An arginine stands on a β-strand of the target, an ADP-ribosylation factor from a flowering plant (Pentapetalae), beside a stretch of aromatic and aliphatic side chains. A helical minibinder of 91 residues is modelled across this surface. Every structure and change in binding described here is a computed prediction, not an experimental observation.

Target: MGAIISRFARRFLPKTEVRILMVGLDASGKTTILYKLKLGEIVLTVPTIGFNVETVVYKNISFTVWDVGGQQKIRHLWRHYFQSAHGLIFVVDSNDRRRILEARNELHCILSHIELKDAILLVFANKQDVPDAMPVSEVADKLGLPTLKQRHWYIQSSSATSGRGLYEGLDWLSNNISNKAA

Starting binder: MDEEEERVLREADELAELFSRGIFEEAEERAAELARRLFGEEAYRETYRIIRALRRKRLSPATYGWIMINYIAGLANAWLRRRERERRRRQ

Predicted starting complex, target first:
């Protein structure tokens, strides 16, 4: 598992800046995925305020977690985060049928930003190790992924706790970012 | 959105612009002052602790700026969530 980010990084020329934004509803597994990357991590904890900015940095590659839920009033600030992002990872809980449509709304809201029009989208259909989890095809349909005709996207089944699917998804992402950056 | 929220979000937006342009000395002090205004003296010290920790990593200016933009948005978001929670308790 500790090799995932170094293998991701080998797809890029030295000194190439690559910035990945990781989003999804709370409890979707974003933080667990970030910890599985295990390299050069910077976890910013502000005890007085009680929030984290969770970022992993390896060479010129950064992954930053952002919690999209409950942030209606700061949506106009999102343009500053988005304008430098090369890839977007959306993490969804495959077992959370109650909130899948909320996840869809957040995903499409994020994707509506012009600054992200060229970002490569990877969706992790996470928590596939749970017996009654939605199949990946159902997750894709309920998130409305087929309607994204002008977006380069992929959906990968994953279990962040075991690490299953993480390498495969990130391999796709790095390949597609590197081809675009050439 | 009330006038105080508008002022905080405008400051956050200005800070994000400064960090994106690499104008770090001004942006860092204003970020710490915003933290003090919103959460008190300890938050000012915590903001500078974070700035110093990030400087030790020798990040590129673009990456440093991007991380600090994320921090500023997190600060504003945490403050807004606290205000919304307080409003709900009074209704």
């Amino acid at each position: 598992m500790g090799a995932i980010i170094s293998r991701f990084a080998r797809r890029f020329l030295p000194k190439t800046e690559v910035r990945i934004l990781m989003v999804g509803l709370d409890a979707s597994g974003k933080t667990t995925i970030l910890y599985k990357l295990k390299l050069g991590e910077i976890v910013l904890t502000v005890p007085t305020i009680g929030f984290n900015v969770e970022t992993v940095v390896y060479k010129n590659i950064s992954f930053t977690v952002w919690d999209v839920g409950g942030q209606q009033k700061i949506r106009h600030l999102w343009r500053h985060y988005f304008q430098s992002a090369h890839g977007l990872i959306f993490v969804v809980d495959s077992n959370d049928r109650r909130r899948i449509l909320e996840a869809r709304n957040e995903l499409h809201c994020i994707l509506s930003h012009i600054e992200l029009k060229d970002a490569i989208l990877l969706v992790f259909a996470n928590k596939q190790d749970v017996p009654d989890a939605m199949p990946v095809s159902e997750v894709a349909d309920k998130l409305g992924l087929p309607t994204l005709k002008q977006r380069h996207w992929y959906i990968q089944s994953s279990s962040a706790t075991s690490g299953r699917g993480l390498y495969e998804g990130l391999d796709w992402l790095s390949n597609n970012i590197s081809n675009k950056a050439a | 959105m009330d006038e105080e929220e508008e002022r905080v979000l405008r400051e956050a937006d200005e800070l994000a612009e400064l960090f994106s342009r690499g104008i770090f000395e001004e942006a860092e002090e204003r970020a710490a002052e915003l933290a003090r205004r919103l959460f008190g003296e300890e938050a000012y010290r915590e903001t500078y602790r974070i700035i110093r920790a990030l400087r030790r990593k020798r990040l590129s200016p673009a990456t440093y700026g991007w991380i600090m933009i994320n921090y500023i948005a997190g600060l504003a978001n945490a403050w807004l969530r606290r205000r919304e929670r307080e409003r709900r308790r009074r209704q």

The binder's helix 4 runs from the target's strands, near R19, toward its F51 loop and Y81. Helix 1 lies along target K73 to H80, and helix 3 meets the target loop around L44. Substitutions are always in the binder, and each mutant is compared with the template, the best design up to that point.

What does L54→V do in helix 3?

Result: Predicted binding is essentially unchanged, and the template stays. Leucine rests against target I42 and L44, whereas the shorter valine meets V43. This loop seems to offer either side chain a hydrophobic partner.

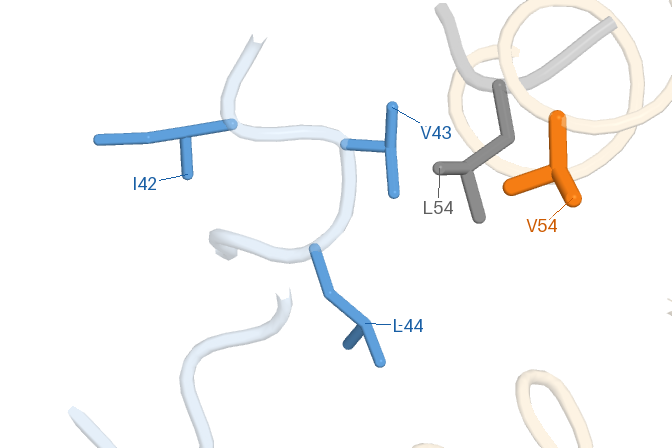
L54→V beside target I42, V43 and L44, with the old side chain gray, the new one orange and the target's residues blue. The close-ups each come from a single predicted structure, whose polar contacts are dashed; a bond that most other predictions lack is treated as absent in the text.

How does T63→I/N77→D fare in helix 4?

Result: Predicted affinity increases, and this mutant becomes the template. Position 63 trades a hydrogen bond to target E17 for packing against target V57, N60 and S62. Position 77, which lay against target Q71 and I74, now hydrogen-bonds to Q71. Isoleucine may suit the strand surface better than threonine, but either substitution could account for the gain.

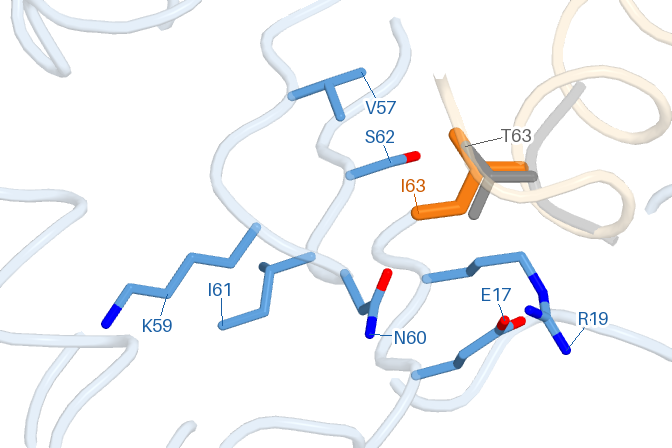
T63→I among target E17, V57, N60 and S62.

What follows from R10→E/N70→D, in helices 1 and 4?

Result: Predicted binding is greatly improved, and both substitutions enter the template. Position 10 has no lasting contact before or after. At 70, aspartate keeps asparagine's packing against target T64 and Y81, and adds a salt bridge to target R19 and hydrogen bonds to target T55 and T64. A carboxylate with both a counter-charge and hydroxyl partners is the likeliest explanation, although the binder also shifts its pose and neither substitution is tested alone.

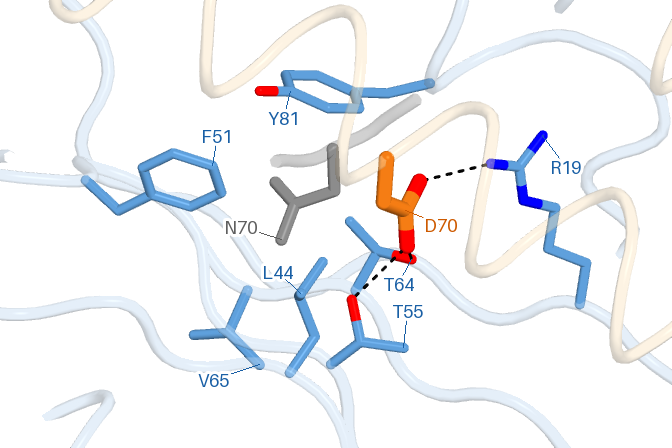
N70→D with target R19, T55, T64 and Y81.

What happens when two alanines grow, in A16→L/A76→I?

Result: Predicted affinity is much lower, so the template is kept. Binder L16 adds target L77 to the alanine's contact with H80, while position 76 moves from target L77 to I74. Binder D13 loses its hydrogen bond to target H76. The larger side chains may crowd the fit against the target's helix.

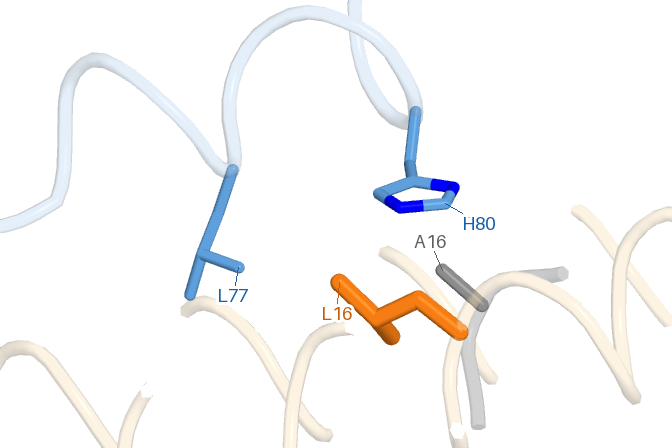
A16→L next to target L77 and H80.

What is the effect of G74→F/L75→M, at neighbors in helix 4?

Result: The pair is expected to hurt badly and is dropped. The glycine only grazes target F51, V53 and Y81; phenylalanine presses on target F51, V53 and W66. Methionine at 75 meets target I49 in place of F51. Aromatic packing looks attractive, but the ring may need more room than this close approach allows.

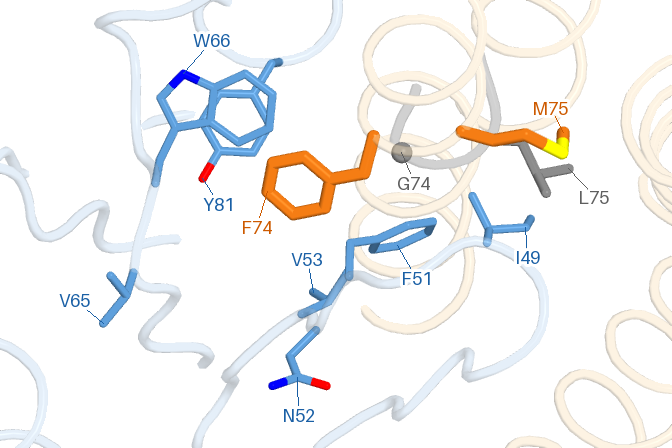
G74→F/L75→M near target I49, F51, V53 and W66.

How does the binder respond to L9→E/I50→V, in helices 1 and 3?

Result: Predicted affinity falls steeply, and the template stands. Leucine at 9 packs against target H76 and L77, but glutamate merely brushes target K73 and H76. Position 50 loses a faint contact with target V46. Replacing a hydrophobic contact with a charge that finds no firm partner is probably the larger cost.

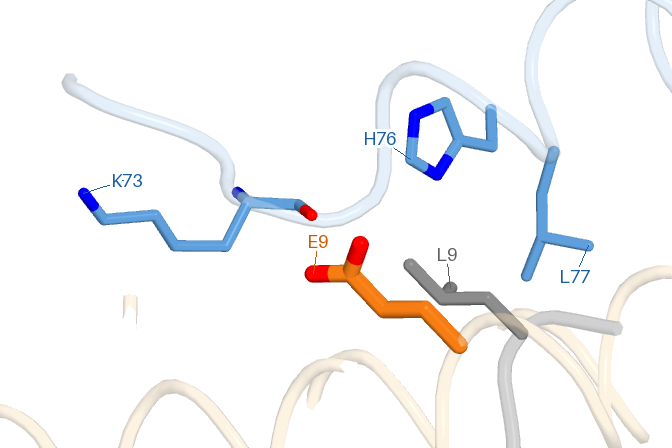
L9→E facing target K73, H76 and L77.

What comes of A12→H/A78→F, in helices 1 and 4?

Result: Predicted binding is strongly reduced, and neither is retained. Histidine packs on target L77 and H80, which alanine scarcely reaches, and phenylalanine extends position 78 from target I49 to F51 as well. However, binder D70 loses its hydrogen bond to target T55. The added bulk may disturb the seating of helix 4.

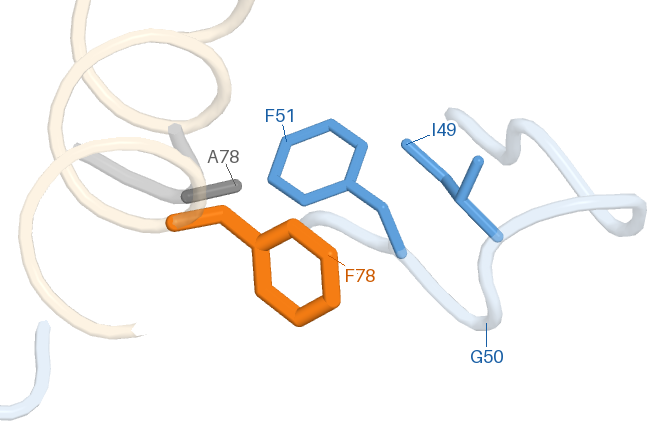
A78→F beside target I49, G50 and F51.

What does G74→K do on its own?

Result: Predicted affinity is far lower, and glycine stays. Lysine goes beyond glycine's light contacts to lie against target F51 and hydrogen-bond to the backbone of target N52. Elsewhere, the salt bridge from binder K57 to target E41 disappears. Together with the phenylalanine mutant, this suggests that position 74 has little room for a large side chain, charged or aromatic.

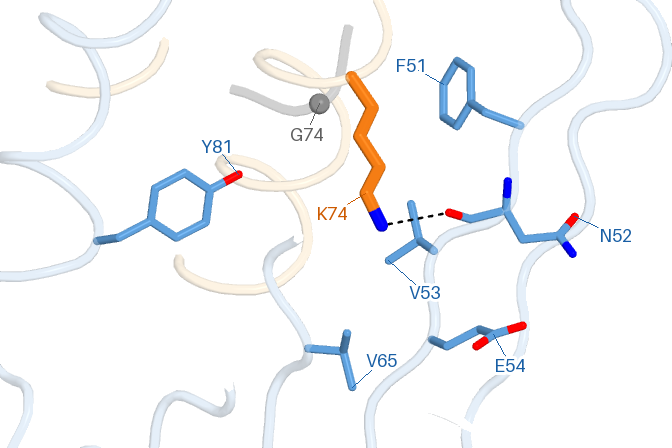
G74→K near target F51, N52 and V53.

What happens when L54→V/L75→M are combined?

Result: A large drop in binding is predicted, leaving the template as it is. Position 54 switches from target V43 to L44, and methionine touches target I49 as well as leucine's partner F51. Because L54→V was neutral in an earlier template, suspicion falls on the more flexible methionine, though its contacts do not explain the loss.

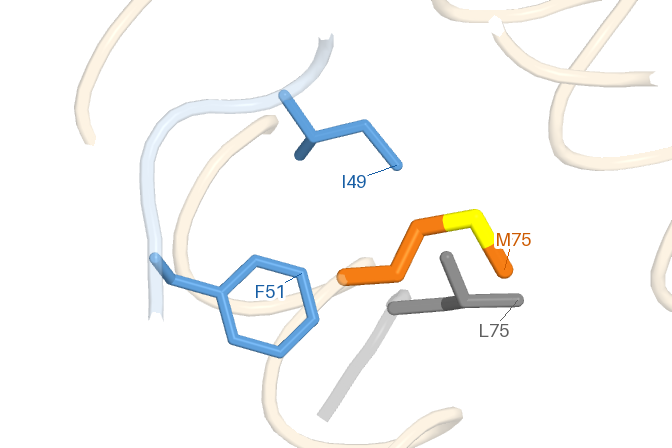
L75→M with target I49 and F51.

How does A73→L fare in the middle of helix 4?

Result: This substitution is expected to help, and it joins the template. Alanine touches target Y81; leucine keeps that contact and reaches target L77 too. It appears to fill a hydrophobic space between them, which outweighs losing the hydrogen bond from binder D13 to target H76.

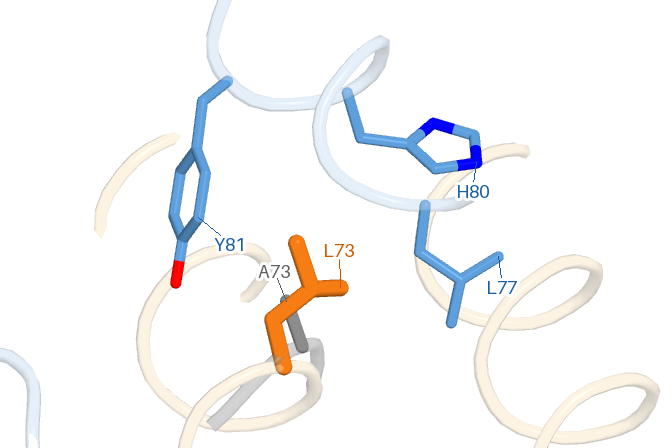
A73→L among target L77, H80 and Y81.

What does S60→Y change in the loop before helix 4?

Result: Predicted affinity stays about level, and serine is kept. Tyrosine gives up serine's hydrogen bond to target E17 and spreads over target K15, E17 and N60. On this polar patch, the extra packing may simply offset the lost bond.

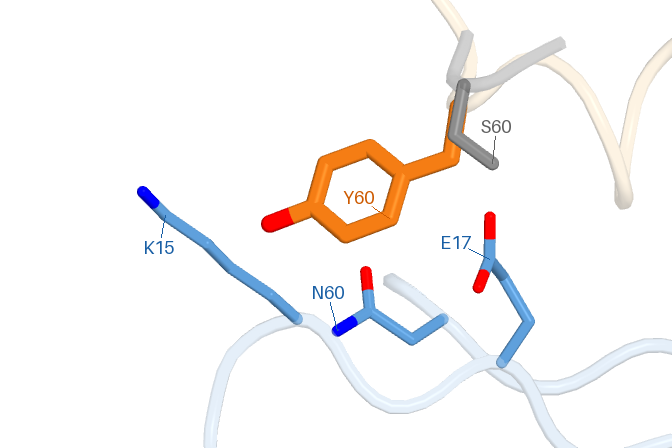
S60→Y beside target K15, E17 and N60.

What is the outcome of I67→M in helix 4?

Result: Predicted binding hardly moves, so the template carries on. Isoleucine contacts target V43, L44 and V57, while methionine contacts target I42, L44, T55 and V57. The patch seems to accept either hydrophobic shape.

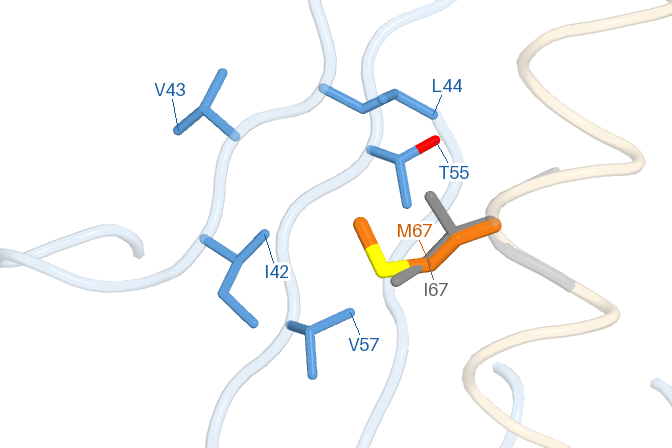
I67→M among target I42, V43, L44, T55 and V57.

What do two prolines, D13→P/S60→P, do?

Result: Predicted affinity decreases sharply, and both are discarded. Binder D13 has a salt bridge to target R79 and a hydrogen bond to target H80; proline only packs against target L77 and H80, and may also distort helix 1. Proline at 60 loses the hydrogen bond to target E17. Tyrosine lost that bond harmlessly, which points toward position 13, although proline could also strain the loop.

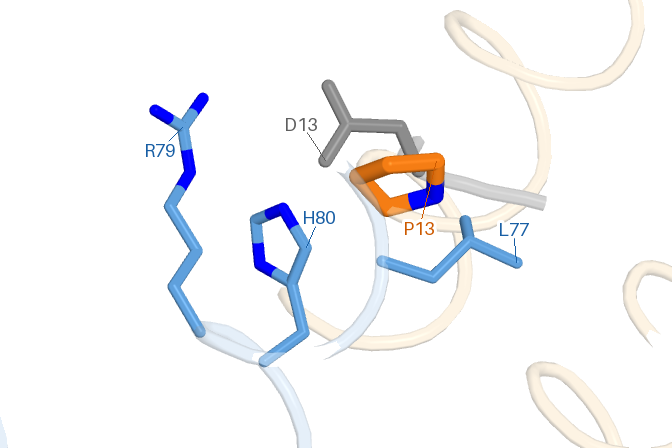
D13→P facing target L77, R79 and H80.

How does F39→K in helix 2 affect the design?

Result: No appreciable change in binding is predicted, and the template remains. Phenylalanine touches target I49, whereas lysine finds no stable partner. That contact apparently contributes little.

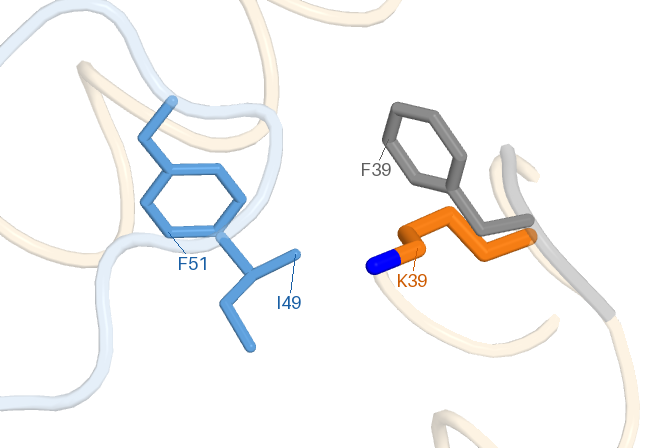
F39→K near target I49 and F51.

What follows from E6→R/L73→I, in helices 1 and 4?

Result: Predicted affinity is much the same, and the pair is not adopted. Position 6 makes no persistent contact with either charge. Isoleucine at 73 retains target L77 and Y81 and adds target I74, so it probably fills the space about as well as leucine.

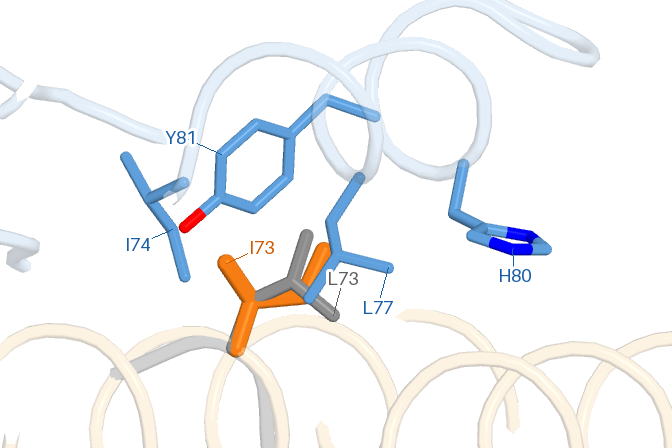
L73→I with target I74, L77 and Y81.

What is the effect of E17→R/R87→V, in helices 1 and 4?

Result: Predicted binding is greatly reduced, and the template is retained. Binder E17 lightly touches target H80, but arginine there brings a positive charge close to target R79. Valine at 87 removes a similar repulsion with target K73 and makes no steady contact. The new repulsion plausibly dominates, though the two are not separated.

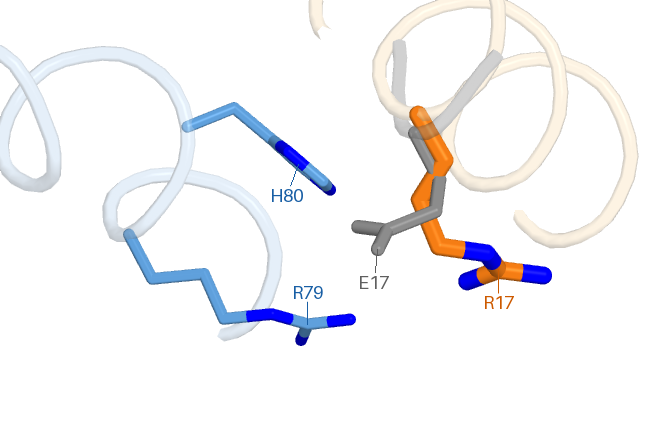
E17→R near target R79 and H80.

The best design overall carries R10→E/T63→I/N70→D/A73→L/N77→D. Its modelled interface is confident, and its predicted affinity is far higher than that of the starting binder.

Final binder: MDEEEERVLEEADELAELFSRGIFEEAEERAAELARRLFGEEAYRETYRIIRALRRKRLSPAIYGWIMIDYILGLADAWLRRRERERRRRQ

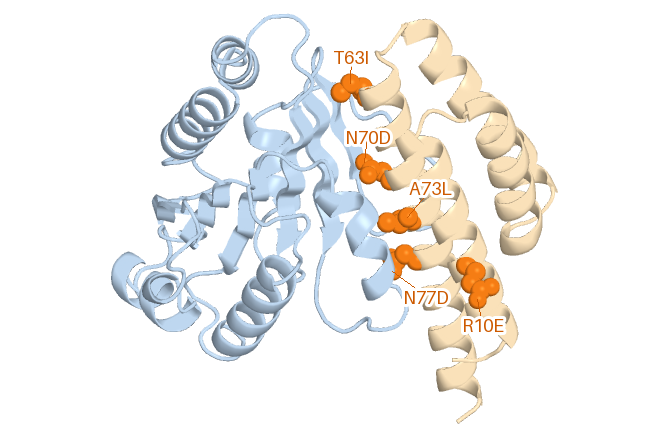
The whole final complex, with the target pale blue, the binder pale orange and the side chains that differ from the start as orange spheres.

For this target, the predictions favor an interface carried by helix 4 and supported by helix 1. On helix 4, they favor aspartate at 70 to meet target R19, T55 and T64, leucine or isoleucine at 73 against target L77 and Y81, and hydrophobic side chains at 63 and 67 over the strands. Binder W66 and Y71 sit in the interface throughout but are never varied. On helix 1, the favored residues are leucine at 9 and aspartate at 13, the latter paired with target R79 and H80. Binder positions 39 and 60 tolerate some change.

The clearest thing to avoid is a large side chain in place of binder G74. Evidence from paired substitutions also argues against enlarging the alanines at 12, 16, 76 and 78, and against methionine at 75, a charge at 9, proline at 13 or a positive charge facing target R79.